Reshaping a nanobody against CinA

The target was the damage-inducible protein CinA from Alphaproteobacteria, or possibly one domain of it: MQKSDPLSQPDIADRAKSVLEKLCARDIHIATAESCTGGLVAALLTDIEGCSHAFERGFVSYTDQSKHQLLGVDRALLDACGAVSRPVAIAMAEGVMARSGAQIAVSTTGFAGPGRPEDEEGLVHFALAREGCNTVHRAESFGAIGRDAIRQRCLETILDMLEESLT

The starting binder was a 120-residue nanobody: QLQLQESGPGLVKPSETLSLTCTVSGGSIDLDYDSVGWIRQPPGKGLEWIGHIYAVGITKYNPSLENRVTISVDTSKNQFSLKLSSVTAADTAVYYCARLMIVTPKVLHRGQGTLVTVSS

The two are predicted to dock like this:
Amino acid sequence: MQKSDPLSQPDIADRAKSVLEKLCARDIHIATAESCTGGLVAALLTDIEGCSHAFERGFVSYTDQSKHQLLGVDRALLDACGAVSRPVAIAMAEGVMARSGAQIAVSTTGFAGPGRPEDEEGLVHFALAREGCNTVHRAESFGAIGRDAIRQRCLETILDMLEESLT
Amino acid sequence: QLQLQESGPGLVKPSETLSLTCTVSGGSIDLDYDSVGWIRQPPGKGLEWIGHIYAVGITKYNPSLENRVTISVDTSKNQFSLKLSSVTAADTAVYYCARLMIVTPKVLHRGQGTLVTVSS
Repeated sequence: MQKSDPLSQPDIADRAKSVLEKLCARDIHIATAESCTGGLVAALLTDIEGCSHAFERGFVSYTDQSKHQLLGVDRALLDACGAVSRPVAIAMAEGVMARSGAQIAVSTTGFAGPGRPEDEEGLVHFALAREGCNTVHRAESFGAIGRDAIRQRCLETILDMLEESLT
Repeated sequence: QLQLQESGPGLVKPSETLSLTCTVSGGSIDLDYDSVGWIRQPPGKGLEWIGHIYAVGITKYNPSLENRVTISVDTSKNQFSLKLSSVTAADTAVYYCARLMIVTPKVLHRGQGTLVTVSS
């Protein structure tokens, strides 16, 4: 129970607080585009008192259709590369920026649990878009370690990317 | 940092094809990561997005130009190009090659620009 709740990990909460404090101090707003994390990144970024107003908005886009409709991800891109891919993660993050007042946007898309036989459980793509900067991408293969563990690793990766962007 | 440099003729006759090349230095073009393309600024007007190319070669073009525009990439030369067919005086502009966001044509980084005049 305790190890399977991504939001209850003490270092995650402390890191999120530090990130939000930097965003607030710099008057930077952040937005999220989530698929496999189901809204957990947004939940993490709204759970910190005093600085959560840095979070501007979040989109949960669990289907290809919603990625296209909500975030403007090109249907041809989804057809050619699949939703769990580098260019789709980048398009999701940039789509959020286009549809928000945020200066930083992050995205997650991947397989957080068992799925079809051809799906690589634990494969997750991430992107961070920032005004005036090249969009940054990461891919991680966490393995078949379970939905909660995979989602925990996703939060850690997003925090890594945010910390790097704010240094 | 990537550096972008436009090259090509500065004068093009009406009805002909405007052809420009962007040479990239300071890094390699990677379409899975980079969205690259072209913008222009006609005299006395704002910036106008022409189009861009990204991912597996997916192109997006300004609807007002799409029947006349071709953008292509040659990764072996670290170059991408613009061809705009059937030009008129309205196509006179400063042309910039650029890195752009994938979903929207927001300019992330652009070259110095090159003036192309369409005149007989």

The site covered a largely helical stretch of the target from Leu71 to Arg99, plus a strand end and loop from Arg130 to Thr135. The nanobody met it with all three binding loops, CDR1, CDR2 and CDR3. Residues are numbered sequentially along each chain, not by an antibody scheme. Every structure and binding outcome here was computed, and none was measured. Each trial was compared with the baseline, the best design up to that point.

The first trial, V103Y+T104L, enlarged two CDR3 residues. Val103 sat against the target's Gly72, Ala91 and Gly95, while Thr104 grazed its Ala98. With these replacements, predicted binding got worse, and the variant could not be placed reliably. Glycine and alanine let a partner come close to the backbone, so tyrosine may have lacked room, though the leucine could share the blame.

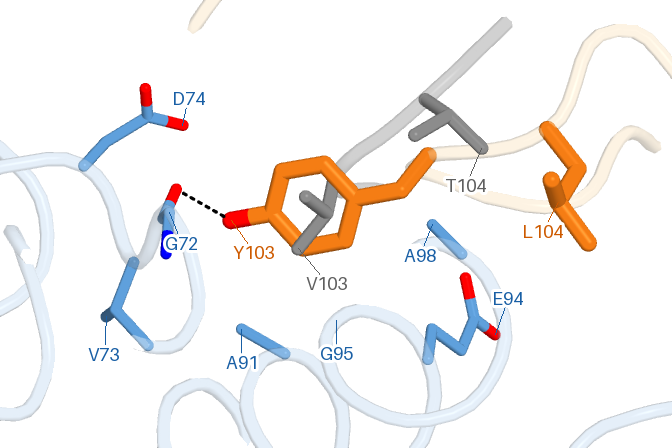
V103Y+T104L near target Gly72, Ala91, Gly95 and Ala98, with old side chains gray, new ones orange and target residues blue. Throughout, dashed lines are the polar contacts of just the one model drawn; a bond that most other predictions lack is treated as absent in the text.

V56M+I58V changed CDR2, where Val56 brushed the target's Ala80 and Cys81, and Ile58 rested on its Ala76 and Leu77. Making this pair sent modelled binding down and left the binding position uncertain. Lengthening one side chain while shortening the other may have spoiled the fit to this nonpolar patch.

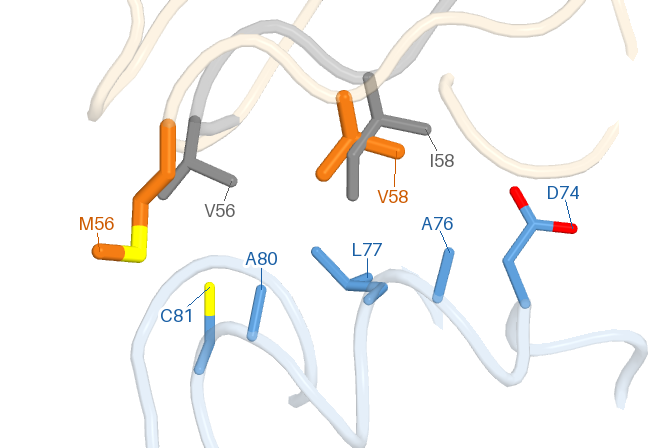
V56M+I58V beside target Ala76, Leu77, Ala80 and Cys81.

I58H changed only the isoleucine lying on the target's Ala76 and Leu77. The variant's affinity was estimated to be far lower than the baseline's, with no dependable complex. A flat, polar histidine ring was presumably a poor partner for two aliphatic side chains.

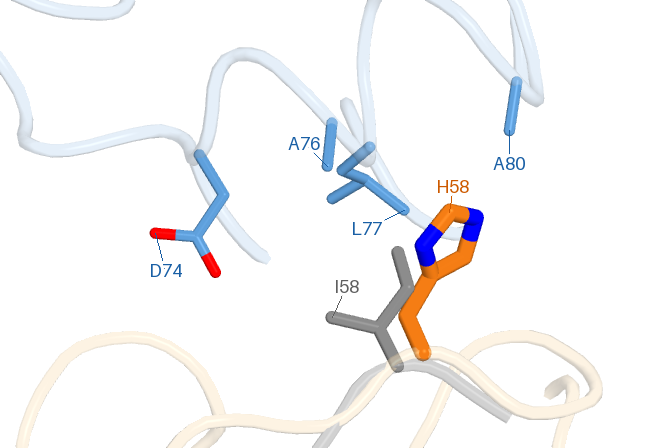
I58H next to target Ala76 and Leu77.

Next came Y33S+T104V. In CDR1, Tyr33 lay across the target's Arg86, Ile90 and Thr135 to His137, hydrogen bonding to the backbone of Thr135 and Val136. The binder's Thr104 only just reached target Ala98. The pair probably made little difference to predicted binding, and it was not kept. Ser33 hydrogen bonded to target Arg86, Val104 settled against target Ala98, and the binder's Lys60 came to rest on target Asp74. Either the tyrosine mattered less than its contacts suggested, or these gains offset its loss.

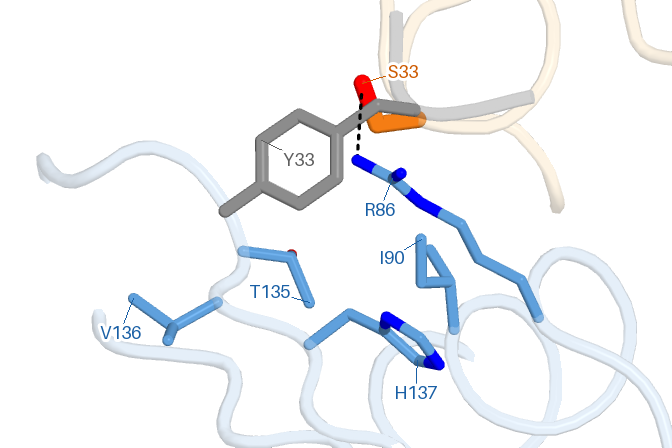
Y33S with target Arg86, Ile90, Thr135, Val136 and His137.

D34H+M101N+V103A combined three replacements. The binder's Asp34 had no lasting contact, Met101 lay along the target's Glu94 and Met97, and Val103 covered the patch around target Ala91. Here computed binding got worse, and no clear arrangement emerged. Shortening both CDR3 side chains may have removed useful packing, although no single replacement could be blamed.

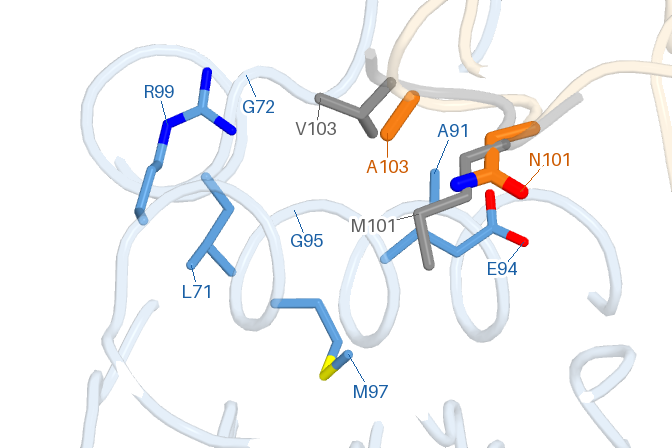
M101N and V103A near target Ala91, Glu94, Gly95 and Met97.

V56W put tryptophan where the binder's valine lightly touched target Ala80 and Cys81. With this replacement made, expected binding went down sharply, and the nanobody had no convincing placement. A light contact need not mean spare room, and the large ring may have crowded the helix.

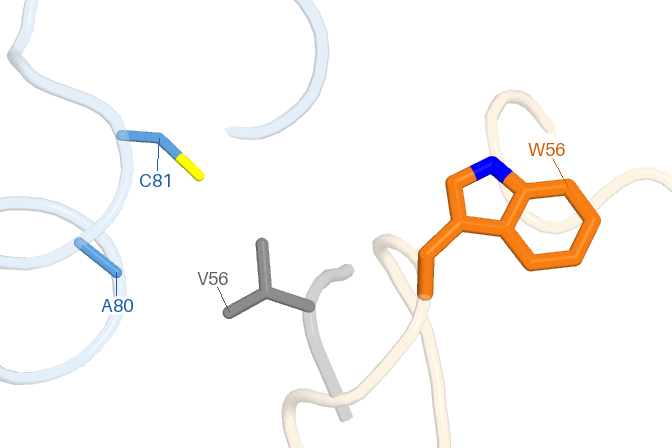
V56W beside target Ala80 and Cys81.

V103A+T104N+K106E returned to CDR3. It trimmed Val103 over the target's Gly72, Ala91 and Gly95, changed Thr104 beside target Ala98, and reversed the charge of Lys106, which had no regular partner. Affinity was estimated to be far below the baseline's, and the complex was unresolved. Lost packing could have contributed, as could added negative charge on a loop facing the target's Glu94.

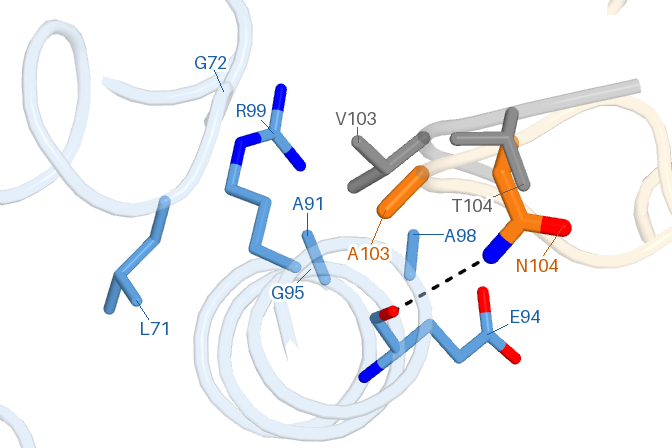
V103A and T104N near target Gly72, Ala91, Gly95 and Ala98.

Y54R replaced a CDR2 tyrosine that hydrogen bonded to the target's Asp74 and leaned on its Leu77. It was predicted to impair binding severely, and no trustworthy contacts could be read. Arginine near aspartate looks attractive on paper, but tyrosine probably served both neighbors at once, with a hydroxyl for the acid and a ring for the leucine.

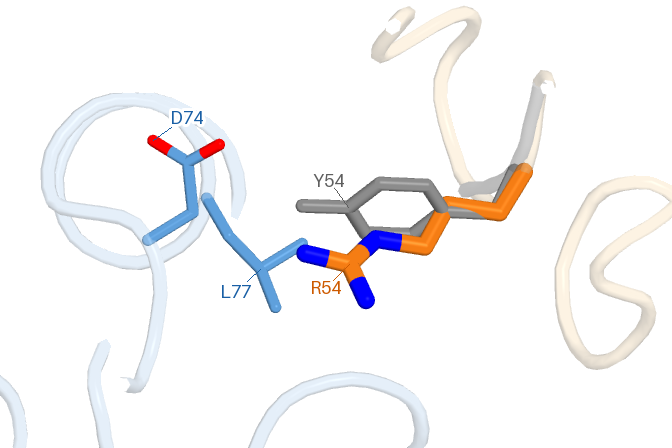
Y54R, overlaid on the earlier design's pose, with target Asp74 and Leu77.

M101R changed the CDR3 methionine lying against the target's Glu94 and Met97. When it came to this replacement, predicted binding got better, and the variant became the baseline. Arg101 kept both contacts, formed a salt bridge with Glu94, and hydrogen bonded to the target's Thr135 and the backbone of its Arg130 and Cys133. The binder's Lys60 also gained packing against target Asp74. Arginine's long stem apparently stood in for methionine, while its charged tip tied the target's helix and loop to one side chain.

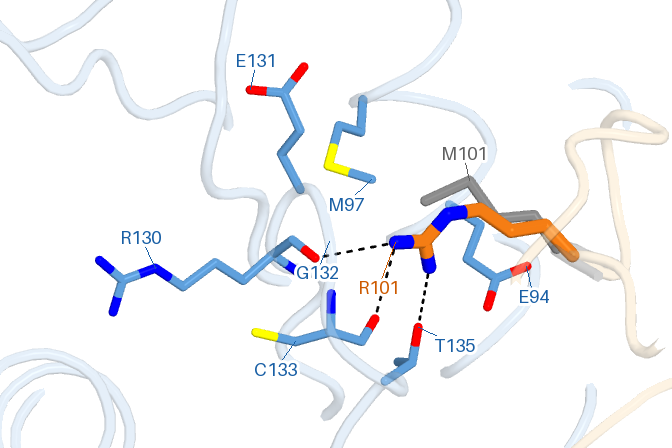
M101R among target Glu94, Met97, Arg130, Cys133 and Thr135.

I58L moved the branch point of the binder side chain resting on target Ala76 and Leu77. Modelled binding stayed roughly put, and Ile58 was retained. Leucine touched the same two residues. Taken with the earlier trials, this suggested that nonpolar character and similar size mattered more than exact shape.

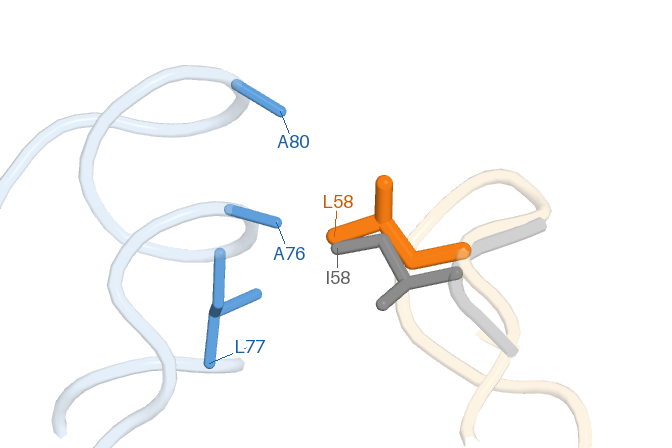
I58L beside target Ala76, Leu77 and Ala80.

I58V+R101M+I102L shortened that same isoleucine, returned Arg101 beside target Glu94 to methionine, and reshaped Ile102, which touched target Ile90 and bonded to Glu94 through its own backbone. The variant's estimated affinity was far lower than the baseline's, with no reliable placement. Losing the arginine's polar network likely contributed, but the other replacements could have added to the cost.

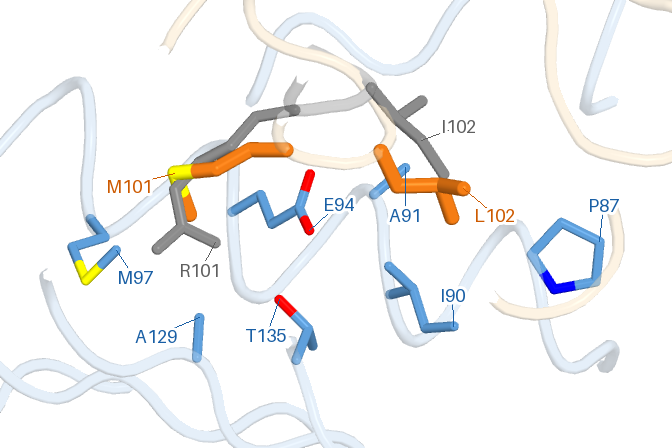
R101M and I102L near target Ile90, Glu94, Met97 and Thr135.

R101K+I102V swapped in chemical relatives for the binder's arginine at target Glu94 and its isoleucine at target Ile90. According to the prediction, the pair probably impaired binding. Lys101 kept the hydrogen bonds to the target's Arg130, Cys133 and Thr135, but lost the salt bridge and the Met97 contact. Val102 kept its backbone bond and touched Glu94 instead of Ile90. Positive charge alone may not substitute for arginine's geometry, though the smaller valine could also explain the result.

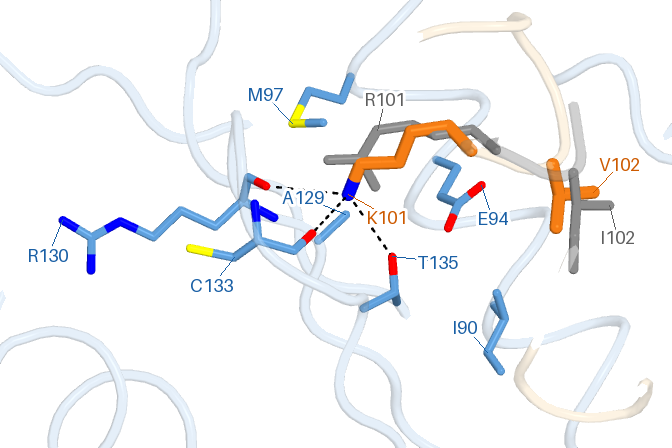
R101K+I102V with target Ile90, Glu94, Arg130, Cys133 and Thr135.

K60Y replaced the CDR2 lysine that lay against target Asp74 and formed a salt bridge with it. In this case, computed binding got much worse, and the binding position became uncertain. Removing the charge pair was a possible cause in this baseline, but there were no dependable contacts to confirm it.

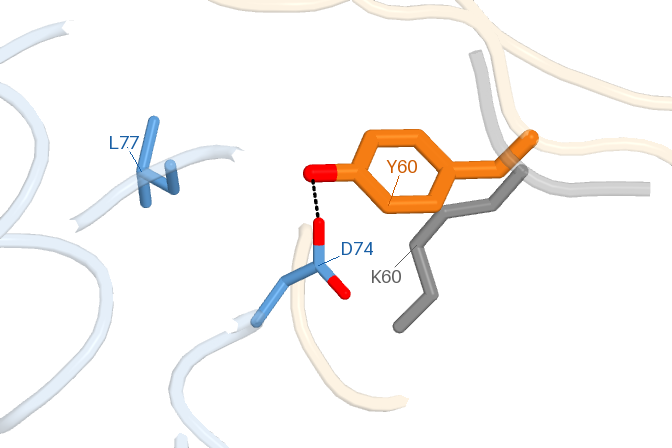
K60Y next to target Asp74 and Leu77.

Y33E+D34H revisited CDR1, where Tyr33 now touched the target's Arg86, Ile90 and His137, and Asp34 still had no steady partner. Making the pair sent predicted binding up, and both replacements joined Arg101 in the baseline. Glu33 formed a salt bridge with Arg86 and stayed against Ile90, while His34 made no lasting contact. The binder's Lys60 and Arg101 lost their packing against target Asp74 and Met97, respectively. The new charge pair plausibly helped, although an indirect effect of His34 could not be excluded.

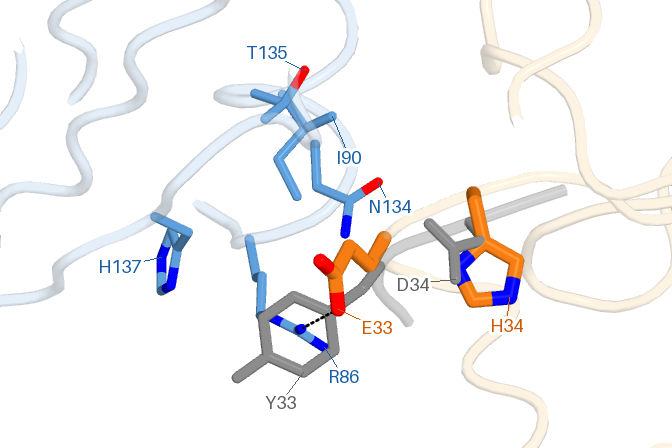
Y33E+D34H near target Arg86, Ile90 and His137.

D32Y+K60Y+V103N involved all three loops. Asp32 touched target Pro87, Lys60 retained its salt bridge to target Asp74, and Val103 sat on the target's Ala91, Glu94 and Gly95. The variant's affinity was estimated to be higher than the baseline's, and all three replacements were kept.

Tyr32 covered target Cys81 as well as Pro87, and Tyr60 lay against Asp74 and hydrogen bonded to it. Asn103 preserved valine's packing, added hydrogen bonds to the backbone of target Leu71 and Ala91, and bonded to Glu94 through its own backbone. The binder's Tyr54, Ile102 and Thr104 gained packing against target Asp74, Pro87 and Ala98, respectively, while its Ala55 left Pro87. Asparagine may have suited the exposed backbone there, but no replacement could take sole credit. Since K60Y alone had fared so badly, its effect probably depended on the surrounding residues, and the lysine's salt bridge was apparently dispensable in this setting.

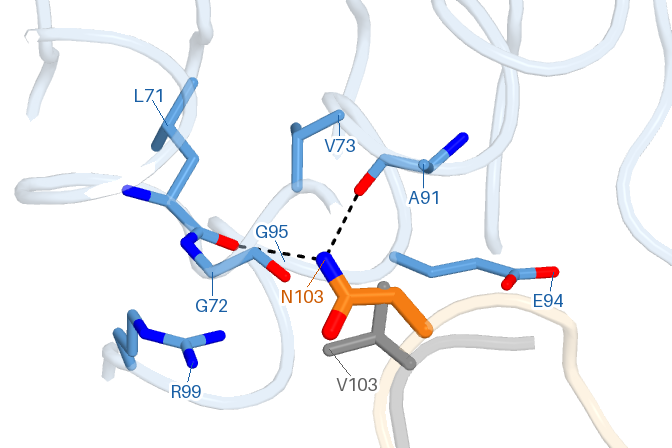
V103N among target Leu71, Ala91, Glu94 and Gly95.

That variant was the best overall, with predicted binding far better than the starting design's. It carried D32Y+Y33E+D34H+K60Y+M101R+V103N: QLQLQESGPGLVKPSETLSLTCTVSGGSIDLYEHSVGWIRQPPGKGLEWIGHIYAVGITYYNPSLENRVTISVDTSKNQFSLKLSSVTAADTAVYYCARLRINTPKVLHRGQGTLVTVSS

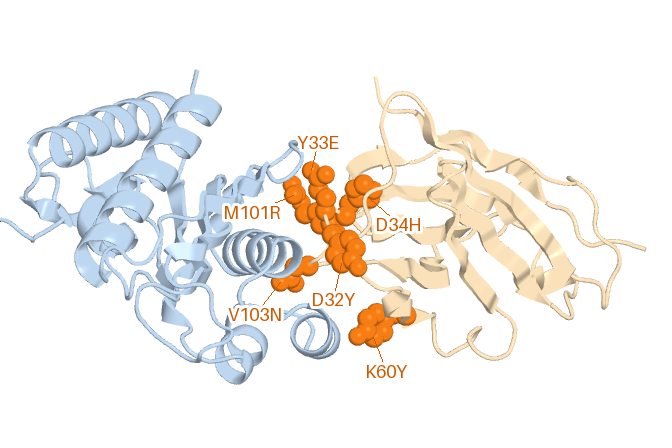
The whole final complex, with the target pale blue, the binder pale orange and side chains that differ from the start as orange spheres.

For this target, the predictions favored a CDR3 built around the target's Glu94. Arginine at binder position 101 had the clearest support, pairing with that acid while reaching the neighboring loop. Beside it, the best design used isoleucine at 102 against target Pro87 and Ile90, and a compact asparagine at 103 to bond with the backbone.

In CDR1, they favored a combination of tyrosine at 32, glutamate at 33 and histidine at 34. Acidic residues seemed to suit the area around target Arg86, although in the final complex the binder's unchanged Asp30 held that salt bridge and Glu33 simply rested on target Ile90. In CDR2, they favored tyrosine at 54 by target Asp74 and Leu77, a small valine at 56, and isoleucine or leucine at 58.

The choices to avoid, by the same predictions, were arginine at 54, tryptophan at 56, histidine at 58, and tyrosine at 60 introduced on its own. Combinations that shortened 101 or put alanine or tyrosine at 103 were also disfavored.